Scientist: The target is the UPF0758 domain-containing protein from Deltaproteobacteria bacterium RBG_13_52_11: MDTAPGQRWRHPGGKLRELGPKNLSDAELLAILISAGIKGKPAEKIAEEILARFGSFKGMVNQPLKKFLEIKGLGAVKIHRIAAAFEIARRMGGRQ

The starting binder is a nanobody, numbered sequentially rather than by an antibody scheme: EVQLQASGGGLVQAGGSLRLSCAASRSTFKINNMGWYRQAPGKQRELVASISRGGYTYYPDSVKGRFAISRDNAENTVYLQMNSLKPEDTAVYYCNTVTDTGQEFWGQGTQVTVSS

Backbone model:
């Protein structure tokens, strides 16, 4: 379902708009948060490496900043976006 | 559900090599990454190798340069080549798969014992 006749998207952001967020993979969701890649490494590839490094979204929880910085293409701004999104999710799903 | 069948464990002398394989059953799930973890008695399970759909690999420092993960996407099989084995590598080794939406499936584990 990630493609349709007359496909109008080339990036996860466009896929989200056309098909809704439930049709995105975890890597595509992360790629949207990362926004842009670096030369030679698109955001989707950075996202793929994050997921392989930590296993899953669950495996990313409570991991130190320096482990994220080991992934080429992740600087503080991108990591802060991910951290903010995870904190929002925690507040939405958690009981305080 | 994805069923995982791991094999290739056993007893090996220090300095030796061993190759593990883990075949995933056919399913409609798209697999994002596959990995090998190990757990020694009294210790927490730790990641020893992972591989993404696109071929990115990760190894912790404890095994980097000695272990090599690979996958066969057509057969949904992941392999772990373990070289220069040390007694500290003794553990039960588990393979896993993680789907595109974060579902995790685990194999039963295979014992690796490295004697000095």
């Amino acid at each position: 379902m990630d493609t349709a006749p007359g496909q109008r998207w080339r990036h996860p952001g466009g896929k989200l708009r056309e098909l809704g967020p439930k049709n995105l993979s975890d890597a595509e969701l992360l790629a949207i948060l990362i926004s842009a890649g670096i030369k030679g490494k698109p955001a989707e590839k950075i996202a793929e490496e994050i997921l392989a490094r930590f296993g899953s979204f669950k495996g990313m929880v409570n991991q130190p900043l320096k482990k994220f910085l080991e992934i080429k293409g992740l600087g503080a701004v991108k990591i802060h976006r991910i951290a903010a999104a995870f904190e929002i999710a925690r507040r939405m799903g958690g009981r305080q | 559900e994805v069923q995982l069948q791991a094999s290739g464990g056993g007893l090996v002398q220090a300095g030796g090599s061993l190759r593990l394989s883990c075949a995933a059953s056919r399913s409609t799930f798209k697999i994002n990454n596959m990995g090998w973890y190990r757990q020694a008695p009294g210790k927490q399970r730790e990641l020893v190798a992972s591989i993404s759909r696109g071929g990115y690999t990760y190894y912790p420092d404890s095994v980097k340069g000695r272990f090599a993960i690979s996958r066969d996407n057509a057969e949904n099989t992941v392999y772990l080549q373990m070289n220069s084995l040390k007694p500290e590598d003794t553990a039960v080794y588990y393979c896993n798969t993680v789907t595109d939406t974060g579902q995790e499936f685990w194999g039963q584990g295979t014992q690796v014992t490295v004697s000095s």

Colleague: All the structures and changes in binding here are computed, not measured.

Scientist: Suppose someone swaps binder arginine 53 to isoleucine and tyrosine 56 to arginine, both in CDR2. Is that an upgrade?

Colleague: Binder Arg53 only grazes target Glu48, while Tyr56 rests on target Glu49 and Ala52. The prediction is a large downgrade from the start, with no reliable bound arrangement. Losing the ring's packing may matter, but the two swaps can't be separated.

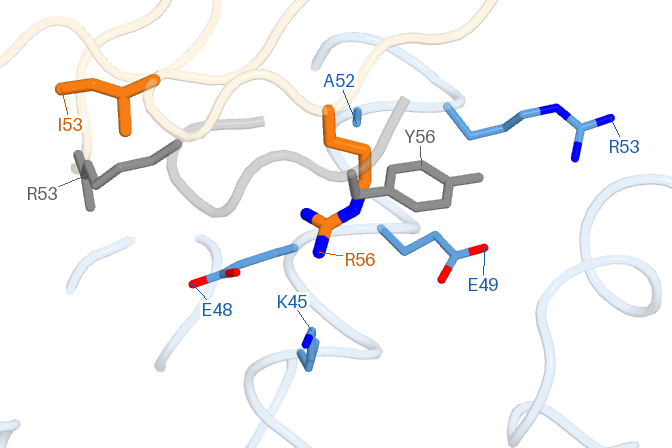
Arginine 53 to isoleucine and tyrosine 56 to arginine, with old side chains gray, new ones orange, and target residues including Glu48, Glu49 and Ala52 blue. Only one of the repeated predictions is pictured each time, with dashes for its possible hydrogen bonds; the text follows the consensus of the predictions, so the two can differ.

Scientist: Briefly: binder asparagine 32 to aspartate with serine 52 to tyrosine, and binding?

Colleague: Asn32 in CDR1 brushes target Ala27 and Leu51, and Ser52 in CDR2 touches and hydrogen-bonds to target Glu48. The pair improves predicted binding and becomes the best design so far. Tyr52 lies against target Glu48 and Leu51, Asp32 just reaches target Ser25, and binder Gly54 loses its backbone hydrogen bond to Glu48. The ring may cover more of the helix, though either swap could be responsible.

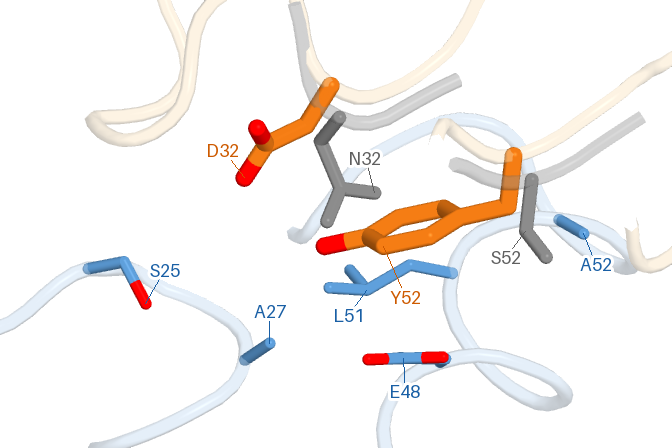
Asparagine 32 to aspartate and serine 52 to tyrosine, beside target Ser25, Glu48 and Leu51.

Scientist: How does binder tyrosine 52 to arginine change affinity?

Colleague: That replaces the ring on target Glu48 and Leu51. It probably raises affinity, by the prediction, and this variant is carried forward. Arg52 keeps both contacts, adds target Ala52 and forms a salt bridge with Glu48. Binder Tyr58 also gains contact with Ala52, although binder Asn33 loses two hydrogen bonds to the target backbone and Asp100 leaves target Ser25. Arginine plausibly suits this patch because its long stem packs while its positive tip meets an acid.

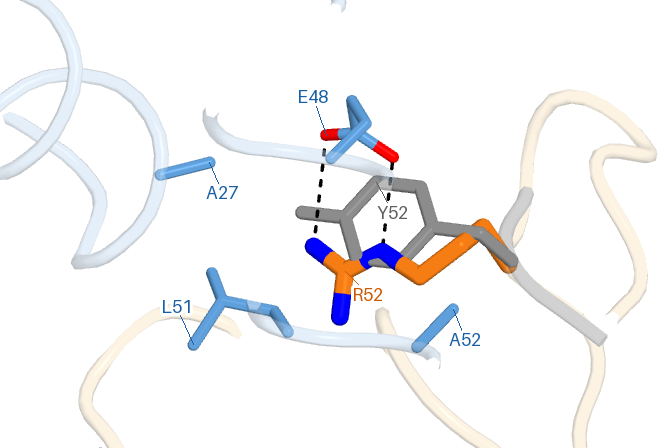
Tyrosine 52 to arginine, with target Glu48, Leu51 and Ala52.

Scientist: Does the variant with binder serine 50 to valine and tyrosine 58 to phenylalanine show enhanced affinity over the best design so far?

Colleague: Both CDR2 residues sit against target Ala52. Ser50 hydrogen-bonds to its backbone, and Tyr58 both touches and hydrogen-bonds to target Arg53. Predicted affinity is greatly diminished, and no dependable complex emerges. Each swap removes a bonding hydroxyl, so either could be at fault.

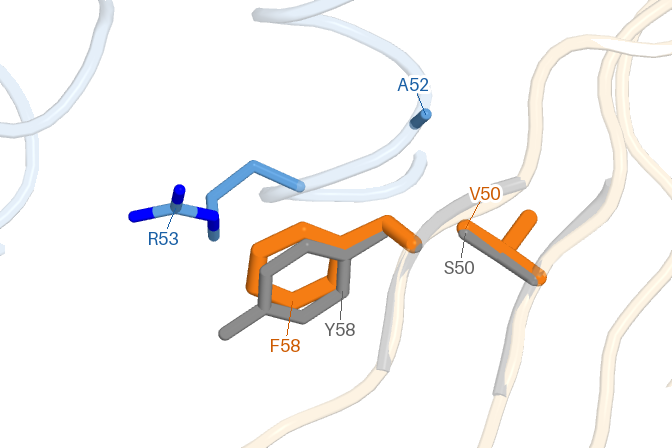
Serine 50 to valine and tyrosine 58 to phenylalanine, overlaid on the earlier pose by target Ala52 and Arg53.

Scientist: How would you describe the impact of binder serine 50 to isoleucine alone?

Colleague: The serine's partner is the backbone of target Ala52. The expected impact is strongly negative, with the binder's placement left uncertain. Isoleucine's side chain can't make that hydrogen bond, and its branched bulk probably fits poorly so close to the helix.

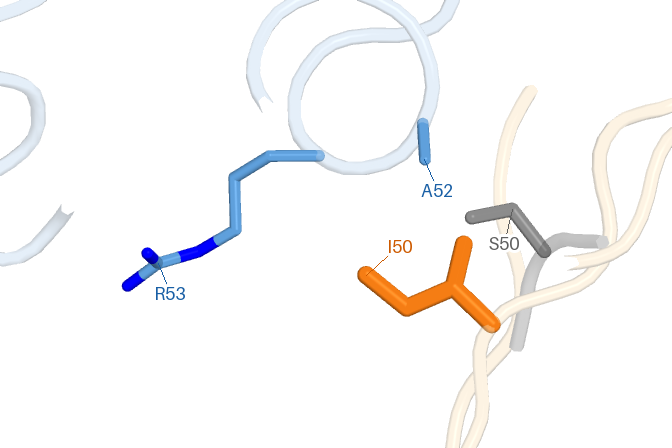
Serine 50 to isoleucine, near target Ala52 and Arg53.

Scientist: What is your verdict on binder tyrosine 56 to histidine with aspartate 100 to threonine: a help, a hindrance, or neither?

Colleague: Tyr56 covers target Glu49 and Ala52, and Asp100 in CDR3 bonds backbone to backbone with target Asp26. A hindrance, as modelled. Thr100 keeps that bond and adds contact with target Ser25, while His56 retains only Glu49. The smaller ring's loss of Ala52 is a plausible cause, though it isn't isolated.

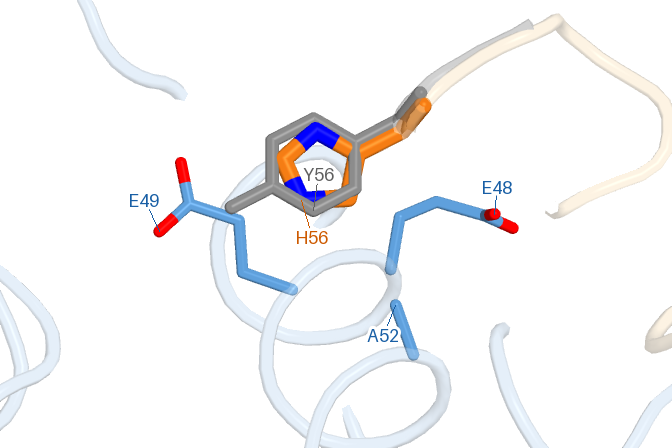
Tyrosine 56 to histidine, with target Glu48, Glu49 and Ala52.

Scientist: Suppose binder tyrosine 58 goes to arginine and glutamate 104 to glutamine. An upgrade?

Colleague: Tyr58 leans on target Ala52 and Arg53, and Glu104 in CDR3 touches and hydrogen-bonds to target Ser56. It's a steep predicted downgrade, without a trustworthy pose. Glutamine can still hydrogen-bond in principle, so I suspect the positive charge placed near target Arg53.

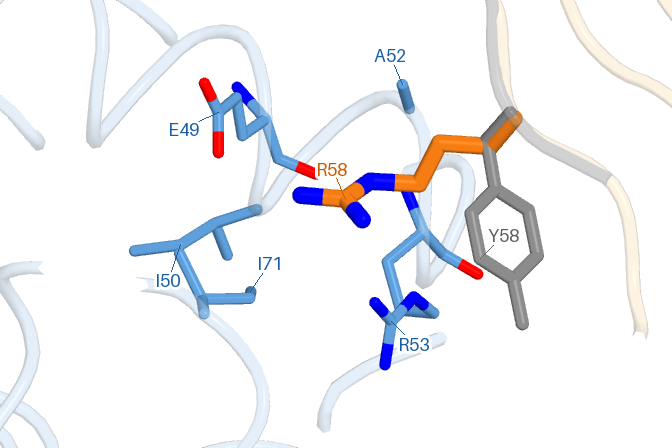
Tyrosine 58 to arginine, laid onto the earlier pose near target Glu49, Ala52 and Arg53.

Scientist: In short, what do binder tyrosine 58 to glutamine and valine 98 to alanine do?

Colleague: Tyr58 has those same partners, and Val98 in CDR3 nestles against target Ser56. The swaps badly impair computed binding, and the model settles on no clear complex. Both reduce nonpolar surface, which may loosen the packing of two loops at once.

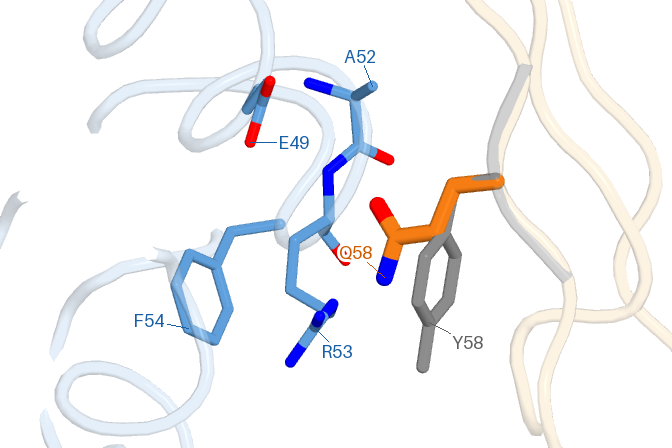
Tyrosine 58 to glutamine, superimposed on the earlier pose by target Ala52, Arg53 and Phe54.

Scientist: How does binder aspartate 100 to lysine change affinity?

Colleague: Asp100 holds target Asp26 through their backbones. The swap probably leaves modelled affinity about unchanged, so it isn't kept. Lys100 preserves the bond and rests against target Ser25. Tolerating a charge reversal suggests that the main chain does the work here.

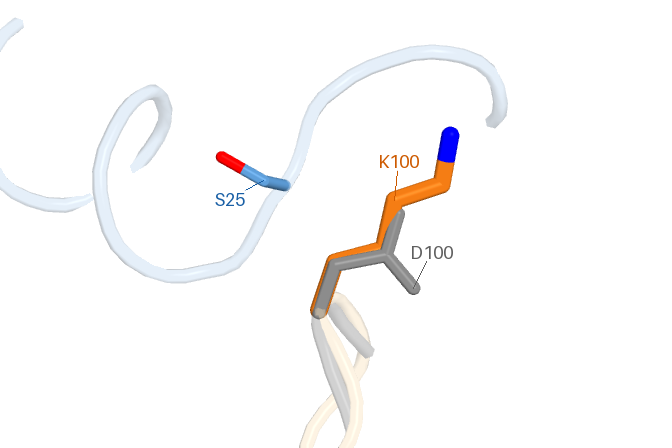
Aspartate 100 to lysine, beside target Ser25.

Scientist: Is affinity enhanced with binder asparagine 33 to valine and aspartate 100 to glutamate?

Colleague: Asn33 in CDR1 skims target Leu51, Ala52 and Gly55, and Asp100 has its backbone bond to target Asp26. No, predicted affinity is sharply diminished, with no convincing placement. Since position 100 accepts lysine, the valine is the likelier culprit, but Asn33's light contacts don't explain so large a loss.

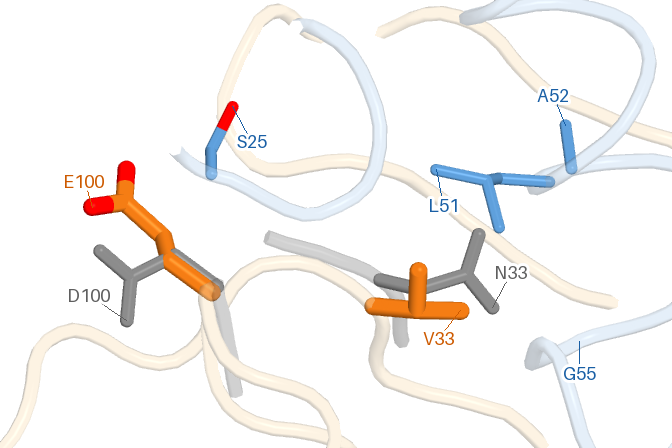
Asparagine 33 to valine and aspartate 100 to glutamate, with target Ser25, Leu51, Ala52 and Gly55.

Scientist: What is the impact of binder aspartate 32 to arginine?

Colleague: Asp32 makes only glancing contact with target Ser25. The computed impact is very negative, and the bound arrangement becomes uncertain. That contact doesn't account for it, though arginine's length or opposite charge might be unwelcome here.

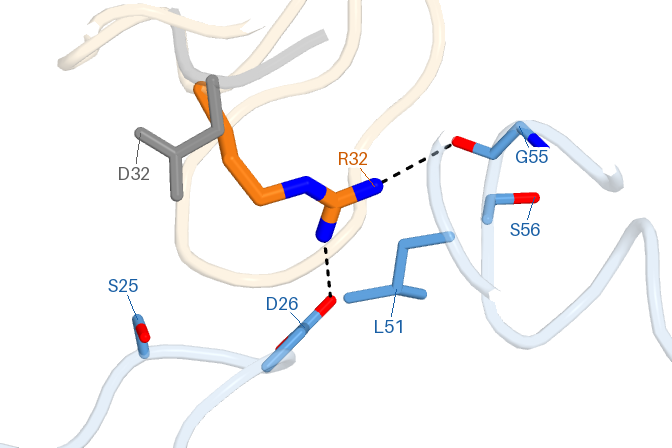
Aspartate 32 to arginine, near target Ser25, Asp26 and Leu51.

Scientist: And your verdict on binder tyrosine 58 to arginine by itself?

Colleague: The tyrosine spans target Ala52 and Arg53, hydrogen-bonding to the latter. A major hindrance in the prediction, with no reliable pose. So this swap is damaging even with binder Glu104 intact, perhaps because it trades a well-seated ring for repulsion between two arginines.

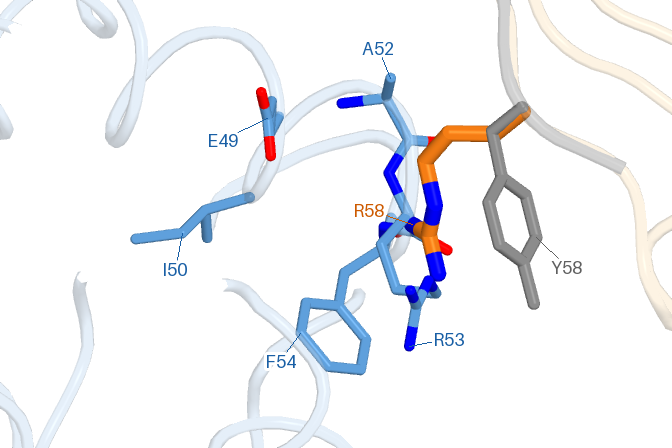
Tyrosine 58 to arginine, set on the earlier pose with target Ala52, Arg53 and Phe54.

Scientist: Suppose someone swaps binder glycine 102 to leucine. Would that be an upgrade?

Colleague: Gly102 in CDR3 hydrogen-bonds through its backbone to target Asp26. No, a large downgrade is expected, and the binder finds no definite seat. Glycine allows close approaches and backbone angles that other residues resist, and this loop may need that freedom.

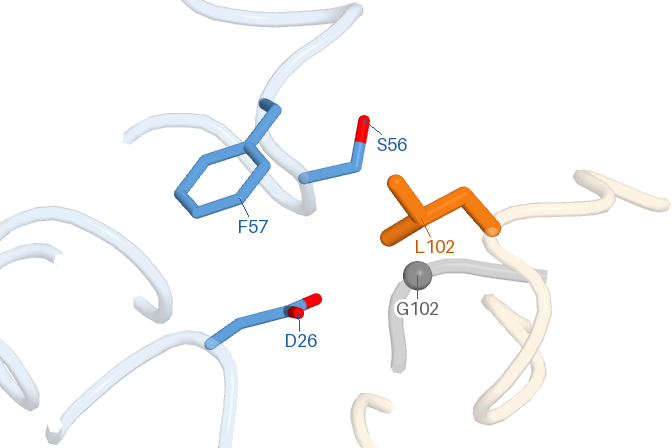
Glycine 102 to leucine, with target Asp26, Ser56 and Phe57.

Scientist: Briefly: binder valine 98 to serine with glycine 102 to aspartate?

Colleague: Val98 contacts target Ser56, and Gly102 bonds to target Asp26. The pair severely impairs predicted binding. Ser98 bonds to the backbone of target Gly55, and Asp102 bonds to target Phe57 and Lys58, but it also sits close to the negative Asp26. Repulsion and the lost original contacts may outweigh the new hydrogen bonds.

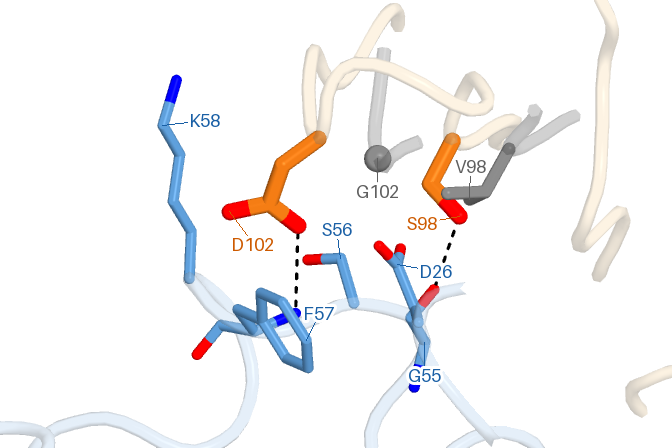
Valine 98 to serine and glycine 102 to aspartate, among target Asp26, Gly55, Ser56, Phe57 and Lys58.

Scientist: How do binder threonine 101 to leucine and glycine 102 to proline change affinity?

Colleague: Thr101 lightly brushes target Asp26, the partner of Gly102. They probably lower it a great deal, as modelled. Leu101 has no lasting contact, and Pro102 only grazes Asp26. Binder Asp100 loses its bond to Asp26, and Glu104 lets go of target Ser56. Proline lacks a backbone NH and restricts the chain, so it may unseat the loop, a loss that new contacts elsewhere apparently can't offset.

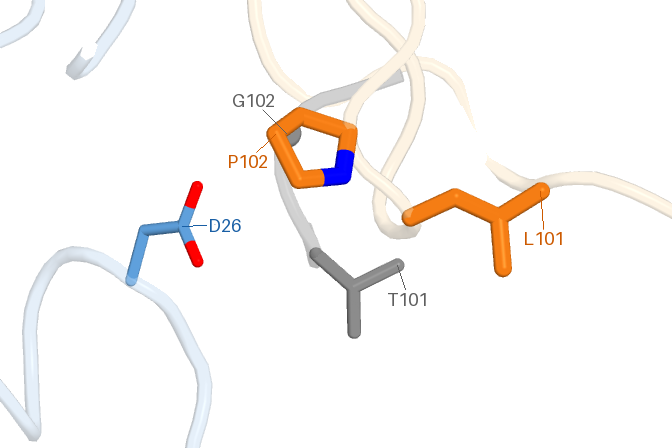
Threonine 101 to leucine and glycine 102 to proline, by target Asp26.

Scientist: Does the binder's tyrosine 58 to glycine variant show enhanced affinity?

Colleague: This is the ring on target Ala52 and Arg53 again. No, computed affinity is diminished. Gly58 scarcely reaches either. Binder Asn33 gains a bond to target Gly55 and binder Leu47 meets target Phe54, while Tyr56 and Glu104 lose some packing. The loss is milder than with arginine, suggesting that a gap costs less here than an ill-suited side chain.

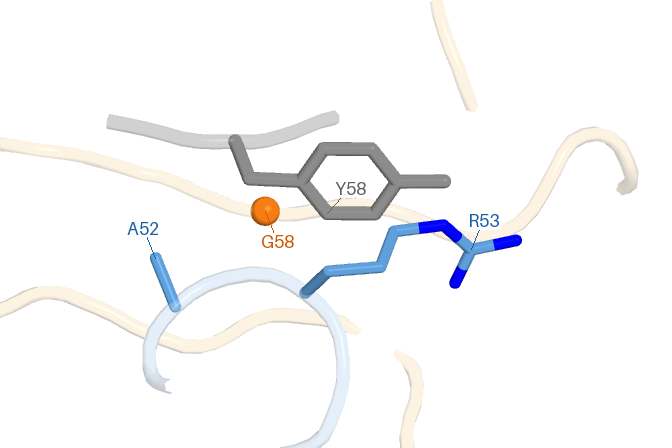
Tyrosine 58 to glycine, with target Ala52 and Arg53.

Scientist: How would you describe the impact of binder aspartate 32 to tyrosine with arginine 52 to serine?

Colleague: Asp32 skims target Ser25, while Arg52 lies across target Glu48, Leu51 and Ala52. Strongly negative, by the prediction. Tyr32 picks up Leu51, and Ser52 hydrogen-bonds to Glu48. These seem poor substitutes for the salt bridge and arginine's packing, although losing Asp32 may contribute too.

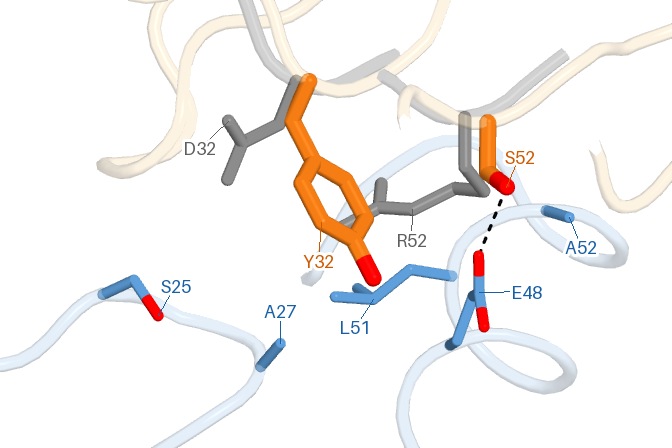
Aspartate 32 to tyrosine and arginine 52 to serine, near target Ser25, Glu48 and Leu51.

Scientist: Help, hindrance or neither: binder asparagine 33 to serine with arginine 52 to histidine?

Colleague: Asn33 sits loosely by target Leu51, Ala52 and Gly55, and Arg52 pairs with target Glu48. A serious hindrance to modelled binding. The binder shifts, with Ser33 bonding to the backbone of Ala52 and His52 to that of Gly55. The salt bridge is gone, and binder Tyr56 moves from target Glu49 and Ala52 to Ala27. Histidine, shorter and mostly neutral, may be unable to anchor the original pose.

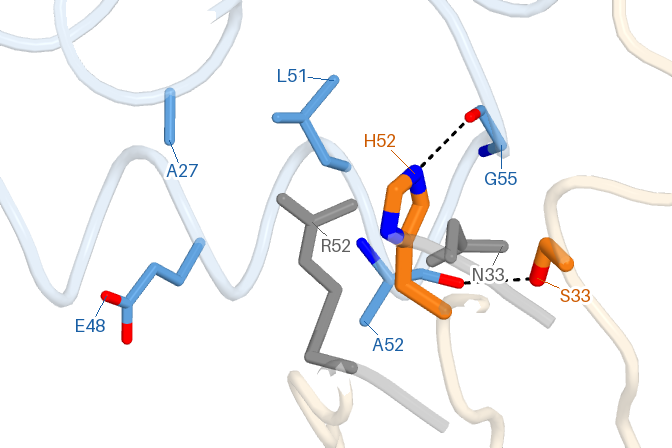
Asparagine 33 to serine and arginine 52 to histidine, with target Glu48, Leu51, Ala52 and Gly55.

Scientist: Suppose binder serine 50 goes to methionine and tyrosine 56 to leucine. Is that an upgrade?

Colleague: Ser50 bonds to the backbone of target Ala52, and Tyr56 covers that residue and target Glu49. No, it's a large predicted downgrade, with no credible complex. As with valine and isoleucine, position 50 gains bulk and loses its hydroxyl, which may be enough. The leucine's share is unknown.

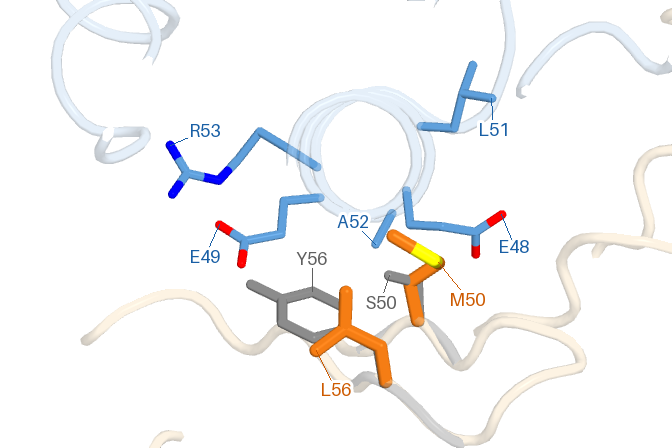
Serine 50 to methionine and tyrosine 56 to leucine, overlaid on the earlier pose by target Glu49, Ala52 and Arg53.

Scientist: Which design is best overall?

Colleague: The one carrying asparagine 32 to aspartate and serine 52 to arginine, the latter reached by way of tyrosine. It is predicted to bind far better than the start, with a confidently modelled interface. Its sequence is: EVQLQASGGGLVQAGGSLRLSCAASRSTFKIDNMGWYRQAPGKQRELVASIRRGGYTYYPDSVKGRFAISRDNAENTVYLQMNSLKPEDTAVYYCNTVTDTGQEFWGQGTQVTVSS

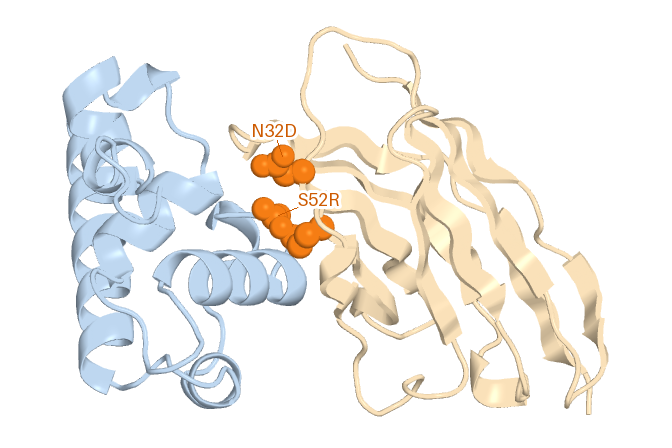
The whole final complex, with the target pale blue, the binder pale orange, and the changed side chains, Asp32 and Arg52, as orange spheres.

Scientist: So what does this target want from a binder?

Colleague: The predictions favor a CDR2 fitted to the target helix from Glu48 to Arg53. Binder position 52 does best with arginine, which both packs and pairs with Glu48. Position 50 favors a small hydrogen-bonding serine against the backbone of target Ala52. Tyrosines at binder positions 56 and 58 cover that alanine, and the second also bonds to target Arg53.

In CDR3, they favor backbone bonds from position 100 and Gly102 to target Asp26, with some freedom in the side chain at 100. Binder Val98 and Glu104 meet target Ser56, though neither is varied alone. In CDR1, Asp32 and Asn33 appear worth keeping despite their faint contacts. The predictions disfavor larger nonpolar residues at 50, replacing either tyrosine, arginine at 32 or 58, and giving up the glycine at 102.